The target here is an acyl-ACP--UDP-N-acetylglucosamine O-acyltransferase from Lachnospiraceae, or perhaps one domain of it, and the chemical problem is a site of mixed character. Strands carry the greasy Val48 and Val71 beside the charged Glu50, Lys58 and Lys69. Loops add small residues, Ala13, Cys14, Gly64 and Ala65, which offer little to grip, and a helix contributes Arg46. A binder must cover greasy patches without stranding charges. The structures and outcomes below are all computed, not measured, so experiments could disagree.

Target sequence: MKEYEVIQEITNACGGSNVPQTTITEMELEDIEAYVKSKHPKDFDRAVREEMEDGGVKYTLALGAVTYKYVFNEI

The binder is a nanobody, numbered sequentially along its chain.

Starting nanobody sequence: QVQLVQSGGGLVQAGGSLRLSCAASVRPGVTPPMGWYRQAPGKQRELVADISDRGSPIYADSGKGRFTISRDNAKNTVYLQMNRLKPEDTAVYYCHAAPPTFDDPDAWGQGTQVTVSS

Predicted structure:
């Protein structure tokens, strides 16, 4: 188990608002990929993973008009 | 930044066909997932079809075997072939490109009107 700062940004172009909904939480996780997959079990194969130079991990999951973006920073 | 330029659309009689095109202005080597959405008056924008960077399509039920999405990655262009059009297909059709990377925004085309007369 490691402690992460988890940033989630949700953009929904079909919902009318152009302001992304952003949450920042701290959580203990054993496996960040498993966490993202648990949130998107049907669509995880569409996720794009990126490693940042500072060690953070990003996921982008475009599900039609709704895009989920995740940033995982170990704390 | 991705810009999307749509072409095609217009007025067609029921039973007819239209082909929509959407050219993406992207950096060389970038292949964003792309799709087509539509919005009829008084309704929410809805998915019509989406195609992954690897060419794997997803179709909404609304086009039920009548619509085909394809892409030409050399041109970064996606196409929507719409056959056996019905009046209920009347809507503004929007091309969409997902962010190619986390830091890139998604993009929408300008919209093109499709009108199917009975």
């Amino acid at each position: 188990m490691k402690e992460y700062e988890v940033i989630q940004e949700i953009t929904n172009a079909c919902g009318g608002s152009n302001v992304p909904q952003t949450t920042i939480t701290e959580m203990e996780l054993e496996d960040i990929e498993a966490y993202v997959k648990s949130k998107h079990p049907k669509d995880f194969d569409r996720a794009v993973r990126e490693e940042m130079e500072d060690g953070g991990v990003k996921y982008t999951l475009a599900l039609g008009a709704v895009t989920y973006k995740y940033v995982f920073n170990e704390i | 930044q991705v810009q999307l330029v749509q072409s095609g659309g217009g007025l067609v009689q029921a039973g007819g066909s239209l082909r929509l095109s959407c050219a993406a202005s992207v950096r060389p080597g970038v292949t964003p997932p792309m799709g087509w959405y539509r919005q009829a008056p008084g309704k929410q924008r809805e998915l019509v079809a989406d195609i992954s960077d690897r060419g794997s399509p997803i179709y909404a039920d609304s086009g039920k075997g009548r619509f085909t999405i394809s892409r030409d990655n050399a041109k970064n262009t996606v196409y929507l072939q719409m056959n056996r059009l019905k009046p209920e297909d009347t809507a503004v059709y929007y091309c969409h490109a997902a962010p190619p990377t986390f830091d890139d925004p998604d993009a929408w085309g300008q919209g093109t009107q499709v009108t199917v007369s009975s």

In the starting model, the binder's Phe102, in CDR3, lies against the target's Lys58, Lys69 and Val71, while its backbone hydrogen-bonds to Glu50 and Lys69. Binder Asp103 forms a salt bridge with target Lys58, and binder Asp50, in CDR2, forms one with target Arg46, which Ile58 also contacts. From the framework, Tyr37 touches Cys14, Gly64 and Ala65 and hydrogen-bonds through its side chain to the backbone of the last two. Arg45 rests on Cys14 and Trp108 on Ala13. This design is the first running best.

Does the H96S/P99A variant, with both mutations in CDR3, retain less predicted affinity for the target than the running best?

Result: Yes, it is predicted to retain less, so the start stays the running best. His96 lightly touches target Gly64, and Pro99 lightly touches Thr67 and Lys69. With Ser96 and Ala99 the model finds no trustworthy placement. Both replacements are smaller, which may cost contact, but the pair cannot be separated.

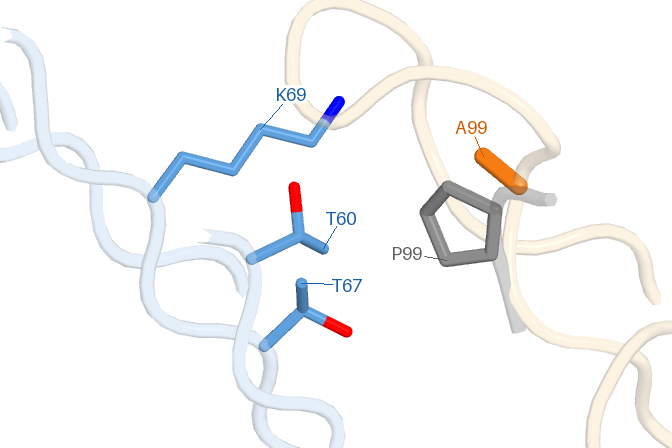
P99A with the old side chain gray, the new one orange and target residues Thr60, Thr67 and Lys69 blue, the variant laid onto the earlier design's pose. The close-ups each come from a single predicted structure, whose polar contacts are dashed; a bond that most other predictions lack is treated as absent in the text.

Tell me whether D53N, in CDR2, leaves the binder binding the target better or worse than the running best, as modelled.

Result: Neither; predicted binding looks about equal, and the start is kept. Asp53 has no lasting contact with the target, and neither does Asn53, so losing the charge probably matters little here. Elsewhere, Pro33 gains contact with target Ala62, while Tyr37 loses Gly64 and Arg45 loses Cys14.

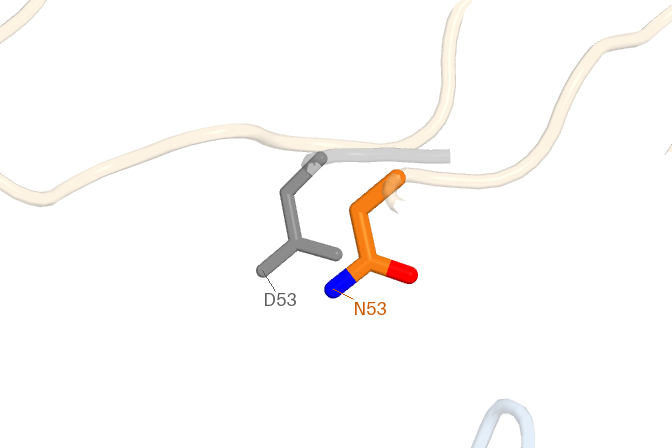
D53N with the old side chain gray and the new one orange; no target residue is close enough to be drawn.

Explain how R54S/T101S, one mutation in CDR2 and one in CDR3, changes predicted binding to the target.

Result: It erodes predicted binding, and the start remains the running best. Arg54 makes no stable contact, whereas Thr101 grazes target Glu50 and Thr60. The variant gets no reliable pose. Serine is smaller than threonine, so lost contact at 101 is a possible reason, but Arg54 changes as well and the blame can't be assigned.

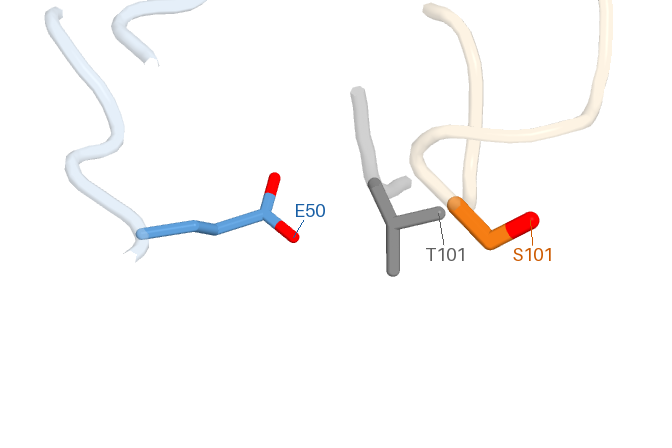
T101S with the old side chain gray, the new one orange and target residue Glu50 blue, the variant laid onto the earlier design's pose.

For predicted binding to the target, is the D104Y variant, mutated in CDR3, an upgrade or a downgrade?

Result: A downgrade, by prediction; the start is retained. Asp104 brushes target Lys69, its opposite in charge. Tyr104 brings bulk and an aromatic ring but no negative charge, and the model no longer places the binder with confidence. Losing an acid beside a lysine is a plausible cause.

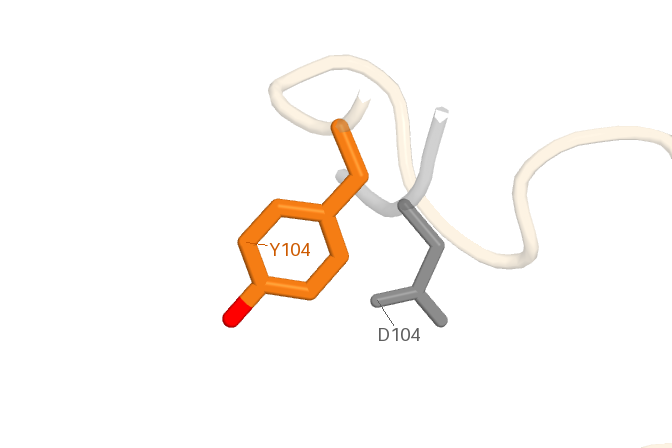
D104Y with the old side chain gray and the new one orange; no target residue is close enough to be drawn.

Relative to the running best, is the F102Y variant, mutated in the middle of CDR3, a tighter or a looser binder of the target in the model?

Result: Looser, by prediction, so the start stays in place. Phe102 covers target Lys58, Lys69 and Val71, and its backbone bonds to Glu50 and Lys69. Tyr102 keeps the aromatic ring and adds only a hydroxyl, yet the confident pose disappears. That suggests the added polar group is unwelcome here.

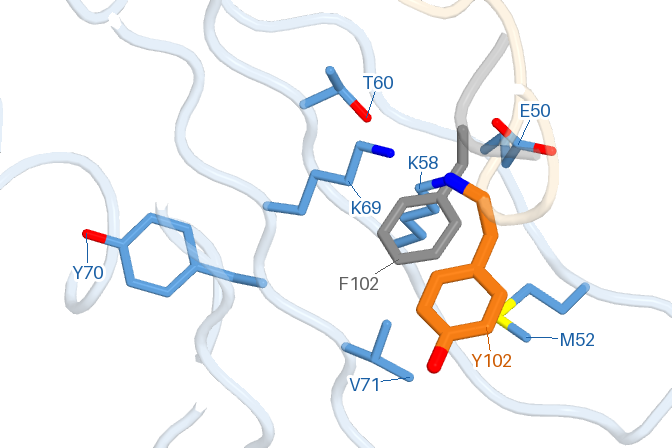
F102Y with the old side chain gray, the new one orange and target residues Glu50, Met52, Lys58, Thr60, Lys69, Tyr70 and Val71 blue.

I'm sorry to bother you, but could you say whether P100V, in CDR3, is predicted to be a favourable change for binding the target?

Result: Yes, favourable by prediction, and the P100V design becomes the running best. Pro100 has no steady contact; Val100 lightly meets target Val48 and Thr60. Its neighbours gain too: Thr101 now rests on Glu50, and the Phe102 backbone adds a hydrogen bond to Thr60. Tyr37 gains Ala13 but loses Gly64, and Arg45 loses Cys14. A greasy side chain near Val48 probably helps.

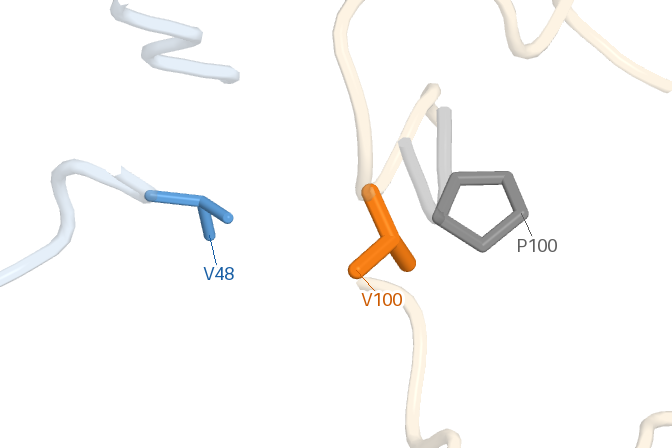
P100V with the old side chain gray, the new one orange and target residue Val48 blue.

Does the S52D/V100H variant, mutated in CDR2 and at the newly introduced valine, retain less predicted affinity for the target than the running best?

Result: Yes, far less by prediction, and the P100V design is kept. Ser52 skims target Arg46, and Val100 skims Val48 and Thr60; the variant has no dependable pose. An acid near Arg46 looks sensible by charge, so the contacts don't explain the scale of the loss. Histidine is more polar than valine, which may suit Val48 poorly, but the two mutations remain entangled.

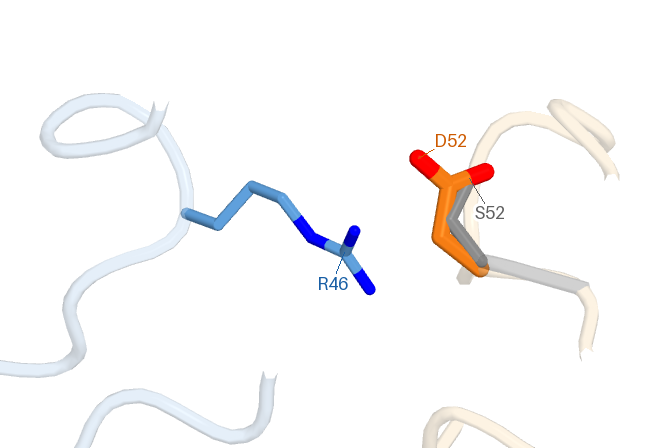
S52D with the old side chain gray, the new one orange and target residue Arg46 blue, the variant laid onto the earlier design's pose.

Tell me whether D106L, late in CDR3, leaves the binder binding the target better or worse than the running best, as predicted.

Result: Worse, and by a large predicted margin; the P100V design stays. Asp106 makes only slight contact with target Ala13. Leucine is greasier and might seem a better match for alanine, yet the model loses its confident placement. The recorded contacts give no clear reason.

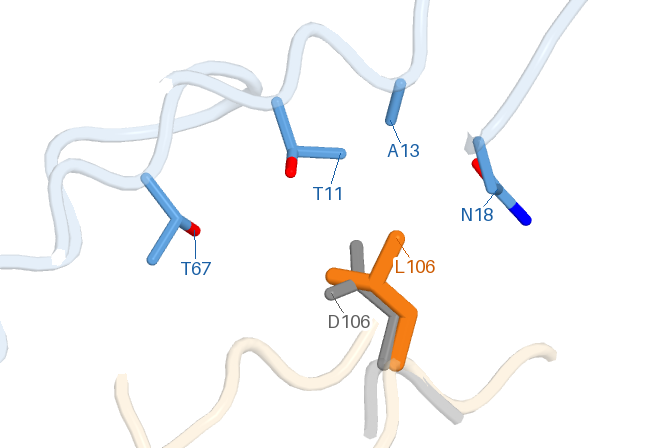
D106L with the old side chain gray, the new one orange and target residues Thr11, Ala13, Asn18 and Thr67 blue.

Explain how T101Y, beside Phe102 in CDR3, changes predicted binding to the target.

Result: It boosts predicted binding greatly, and this design, carrying P100V and T101Y, becomes the running best. Thr101 rests on target Glu50 alone; Tyr101 reaches both Glu50 and Val48. Binder Arg54 also gains a salt bridge with target Asp45, and His96 gains contact with Ala13. The larger aromatic side chain likely helps by covering more of the strand surface.

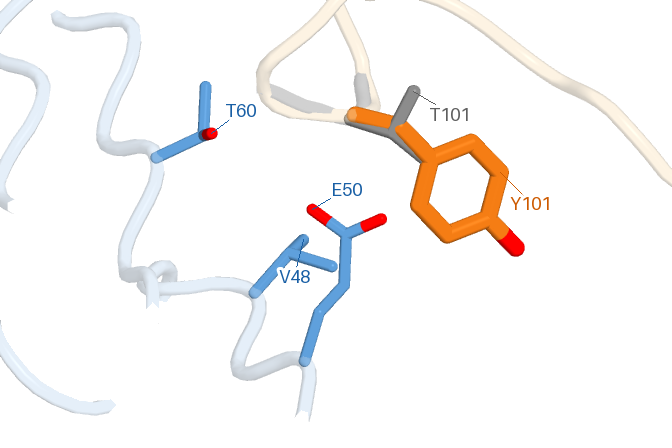
T101Y with the old side chain gray, the new one orange and target residues Val48, Glu50 and Thr60 blue.

For predicted binding to the target, is the H96V/F102W variant, with both mutations in CDR3, an upgrade or a downgrade?

Result: A steep downgrade, by prediction; the P100V/T101Y design is kept. His96 lies against target Ala13. Phe102 still covers Lys58, Lys69 and Val71, with backbone bonds to Glu50, Thr60 and Lys69. The variant yields no pose to trust. Tryptophan is aromatic but larger than phenylalanine, so it may not fit, though H96V could share the blame.

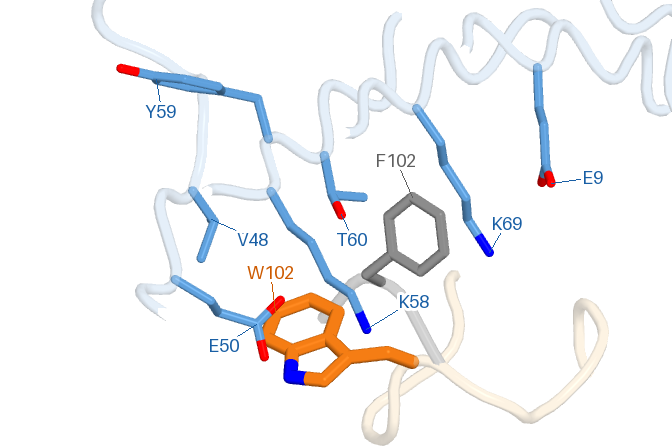
F102W with the old side chain gray, the new one orange and target residues Glu9, Val48, Glu50, Lys58, Tyr59, Thr60 and Lys69 blue, the variant laid onto the earlier design's pose.

Relative to the running best, is the P33L/P105K variant, mutated in CDR1 and CDR3, a tighter or a looser binder of the target in the model?

Result: Tighter, by prediction, and this design becomes the running best, now carrying P33L, P100V, T101Y and P105K. Pro33 only grazes target Ala62, while Leu33 sits against Gly64. Position 105 has no steady contact before or after. Asp106 gains Ala13, but Tyr37 loses Ala13, Asp50 loses Gly64 as a firm contact, and Arg54 loses a hydrogen bond to the backbone of Asp45. Leucine's greasy bulk may help, but P105K is not tested separately.

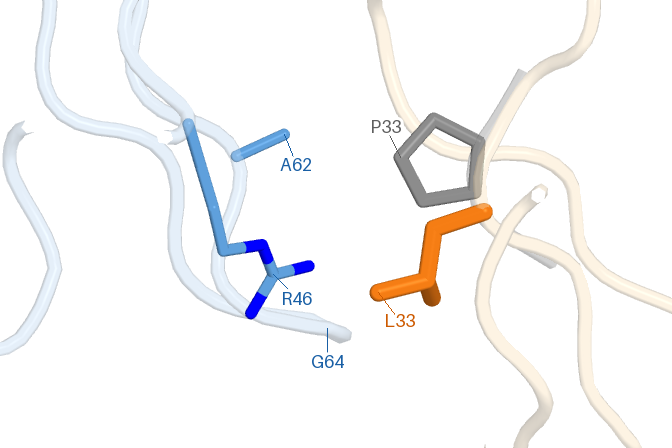
P33L with the old side chain gray, the new one orange and target residues Arg46, Ala62 and Gly64 blue.

I'm sorry to bother you, but could you say whether D50L, in CDR2, is predicted to be a favourable change for binding the target?

Result: No, strongly unfavourable by prediction, and the running best is unchanged. In this design Asp50 merely touches target Gly64, yet Leu50 leaves the model without a confident pose. The swap removes a negative charge in a region that includes Arg46, which may matter, but so slight a contact doesn't account for so large a loss.

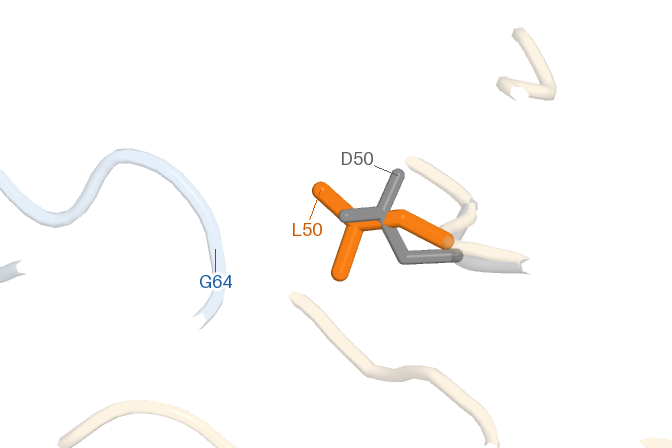
D50L with the old side chain gray, the new one orange and target residue Gly64 blue, the variant laid onto the earlier design's pose.

Does the Y101T/F102L variant, altering two neighbours in CDR3, retain less predicted affinity for the target than the running best?

Result: Yes, far less by prediction, so the running best stands. Tyr101 covers target Val48 and Glu50; Phe102 covers Lys58, Lys69 and Val71. Both aromatic rings go at once, and no convincing pose remains. Losing that aromatic surface is a likely reason, though the shares of the two mutations are unknown.

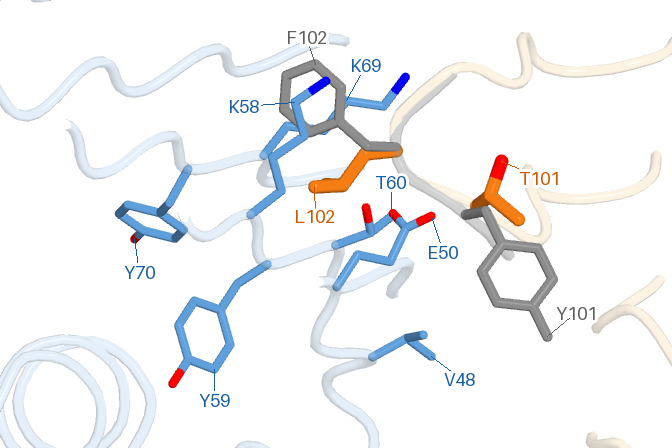
F102L and Y101T with the old side chains gray, the new ones orange and target residues Val48, Glu50, Lys58, Tyr59, Thr60, Lys69 and Tyr70 blue, the variant laid onto the earlier design's pose.

Tell me whether F102P, a single mutation in CDR3, leaves the binder binding the target better or worse than the running best, as modelled.

Result: Much worse, by prediction, and the running best holds. Phe102 offers its ring to target Lys58, Lys69 and Val71 and its backbone to Glu50, Thr60 and Lys69. Pro102 is smaller and not aromatic, and the model cannot place the variant confidently. The missing ring probably contributes.

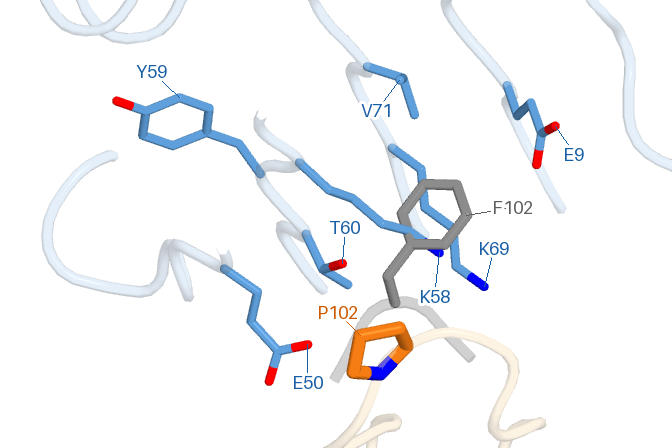
F102P with the old side chain gray, the new one orange and target residues Glu9, Glu50, Lys58, Tyr59, Thr60, Lys69 and Val71 blue.

Explain how Y101S, in CDR3, changes predicted binding to the target.

Result: It erodes predicted binding severely, and the running best stays. Tyr101 has firm contact with target Val48 and Glu50; Ser101 has only faint contact with Glu50, Thr60 and Lys69. Leu33 gains Leu63, and Arg54 regains its salt bridge with Asp45, but these don't rescue the design. The loss of a large aromatic side chain is the likely reason.

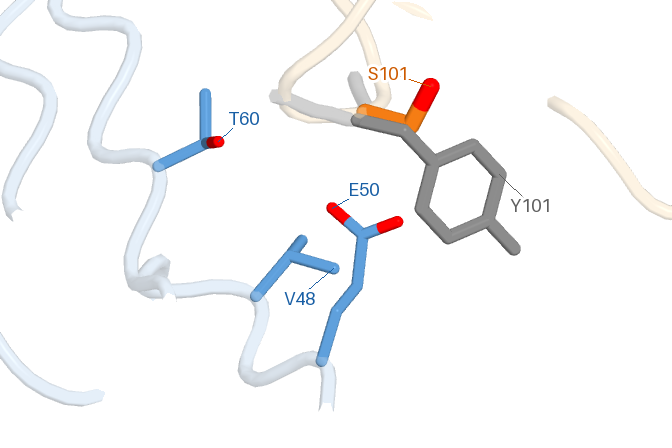
Y101S with the old side chain gray, the new one orange and target residues Val48, Glu50 and Thr60 blue.

For predicted binding to the target, is the Y101S/D106S variant, with both mutations in CDR3, an upgrade or a downgrade?

Result: A severe downgrade, by prediction; the running best is not replaced. Ser101 again makes only faint contacts, and Ser106 has a weaker hold on target Ala13 than Asp106. Tyr37 gains Gly64, while Arg46 gains a salt bridge from Asp50 and contact with Ile58, all without rescue. Y101S alone is already heavily damaging, so the effect of D106S stays unresolved.

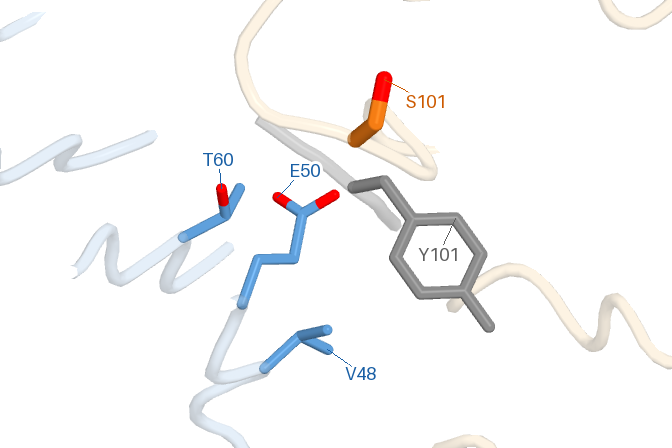
Y101S with the old side chain gray, the new one orange and target residues Val48, Glu50 and Thr60 blue.

The overall best is therefore the design carrying P33L, P100V, T101Y and P105K, predicted to bind far better than the start.

Final nanobody sequence: QVQLVQSGGGLVQAGGSLRLSCAASVRPGVTPLMGWYRQAPGKQRELVADISDRGSPIYADSGKGRFTISRDNAKNTVYLQMNRLKPEDTAVYYCHAAPVYFDDKDAWGQGTQVTVSS

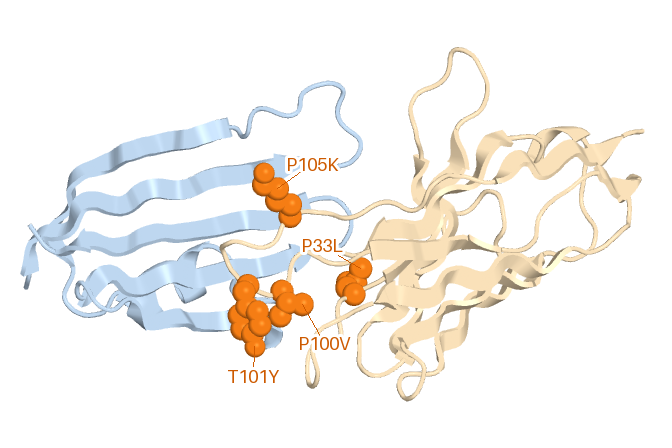
The whole final complex, with the target pale blue, the binder pale orange and the side chains that differ from the start shown as orange spheres.

What does this target want from a binder? The predictions favor a CDR3 centred on two neighbouring aromatics. Position 102 wants phenylalanine: tyrosine and proline each lose on their own, while tryptophan and leucine fail alongside other mutations. Position 101 wants a large aromatic: tyrosine gains greatly over threonine, and serine undoes it. At position 100, valine is favored over proline, probably because it is greasy and lies near target Val48; histidine there remains unresolved.

The predictions also favor keeping the acids at 50, 104 and 106. Replacing Asp50 or Asp106 with leucine, or Asp104 with tyrosine, is costly, although charge offers a ready explanation only near Lys69 and, less surely, Arg46. Asp53 tolerates asparagine. Leucine at 33 looks promising beside Gly64, but it arrives together with P105K. Tyr37 and Trp108 support the loop contacts in the final model and are never mutated, so their importance is untested. Above all, avoid shrinking residue 101 or altering Phe102, and don't count on new contacts elsewhere to make up the loss.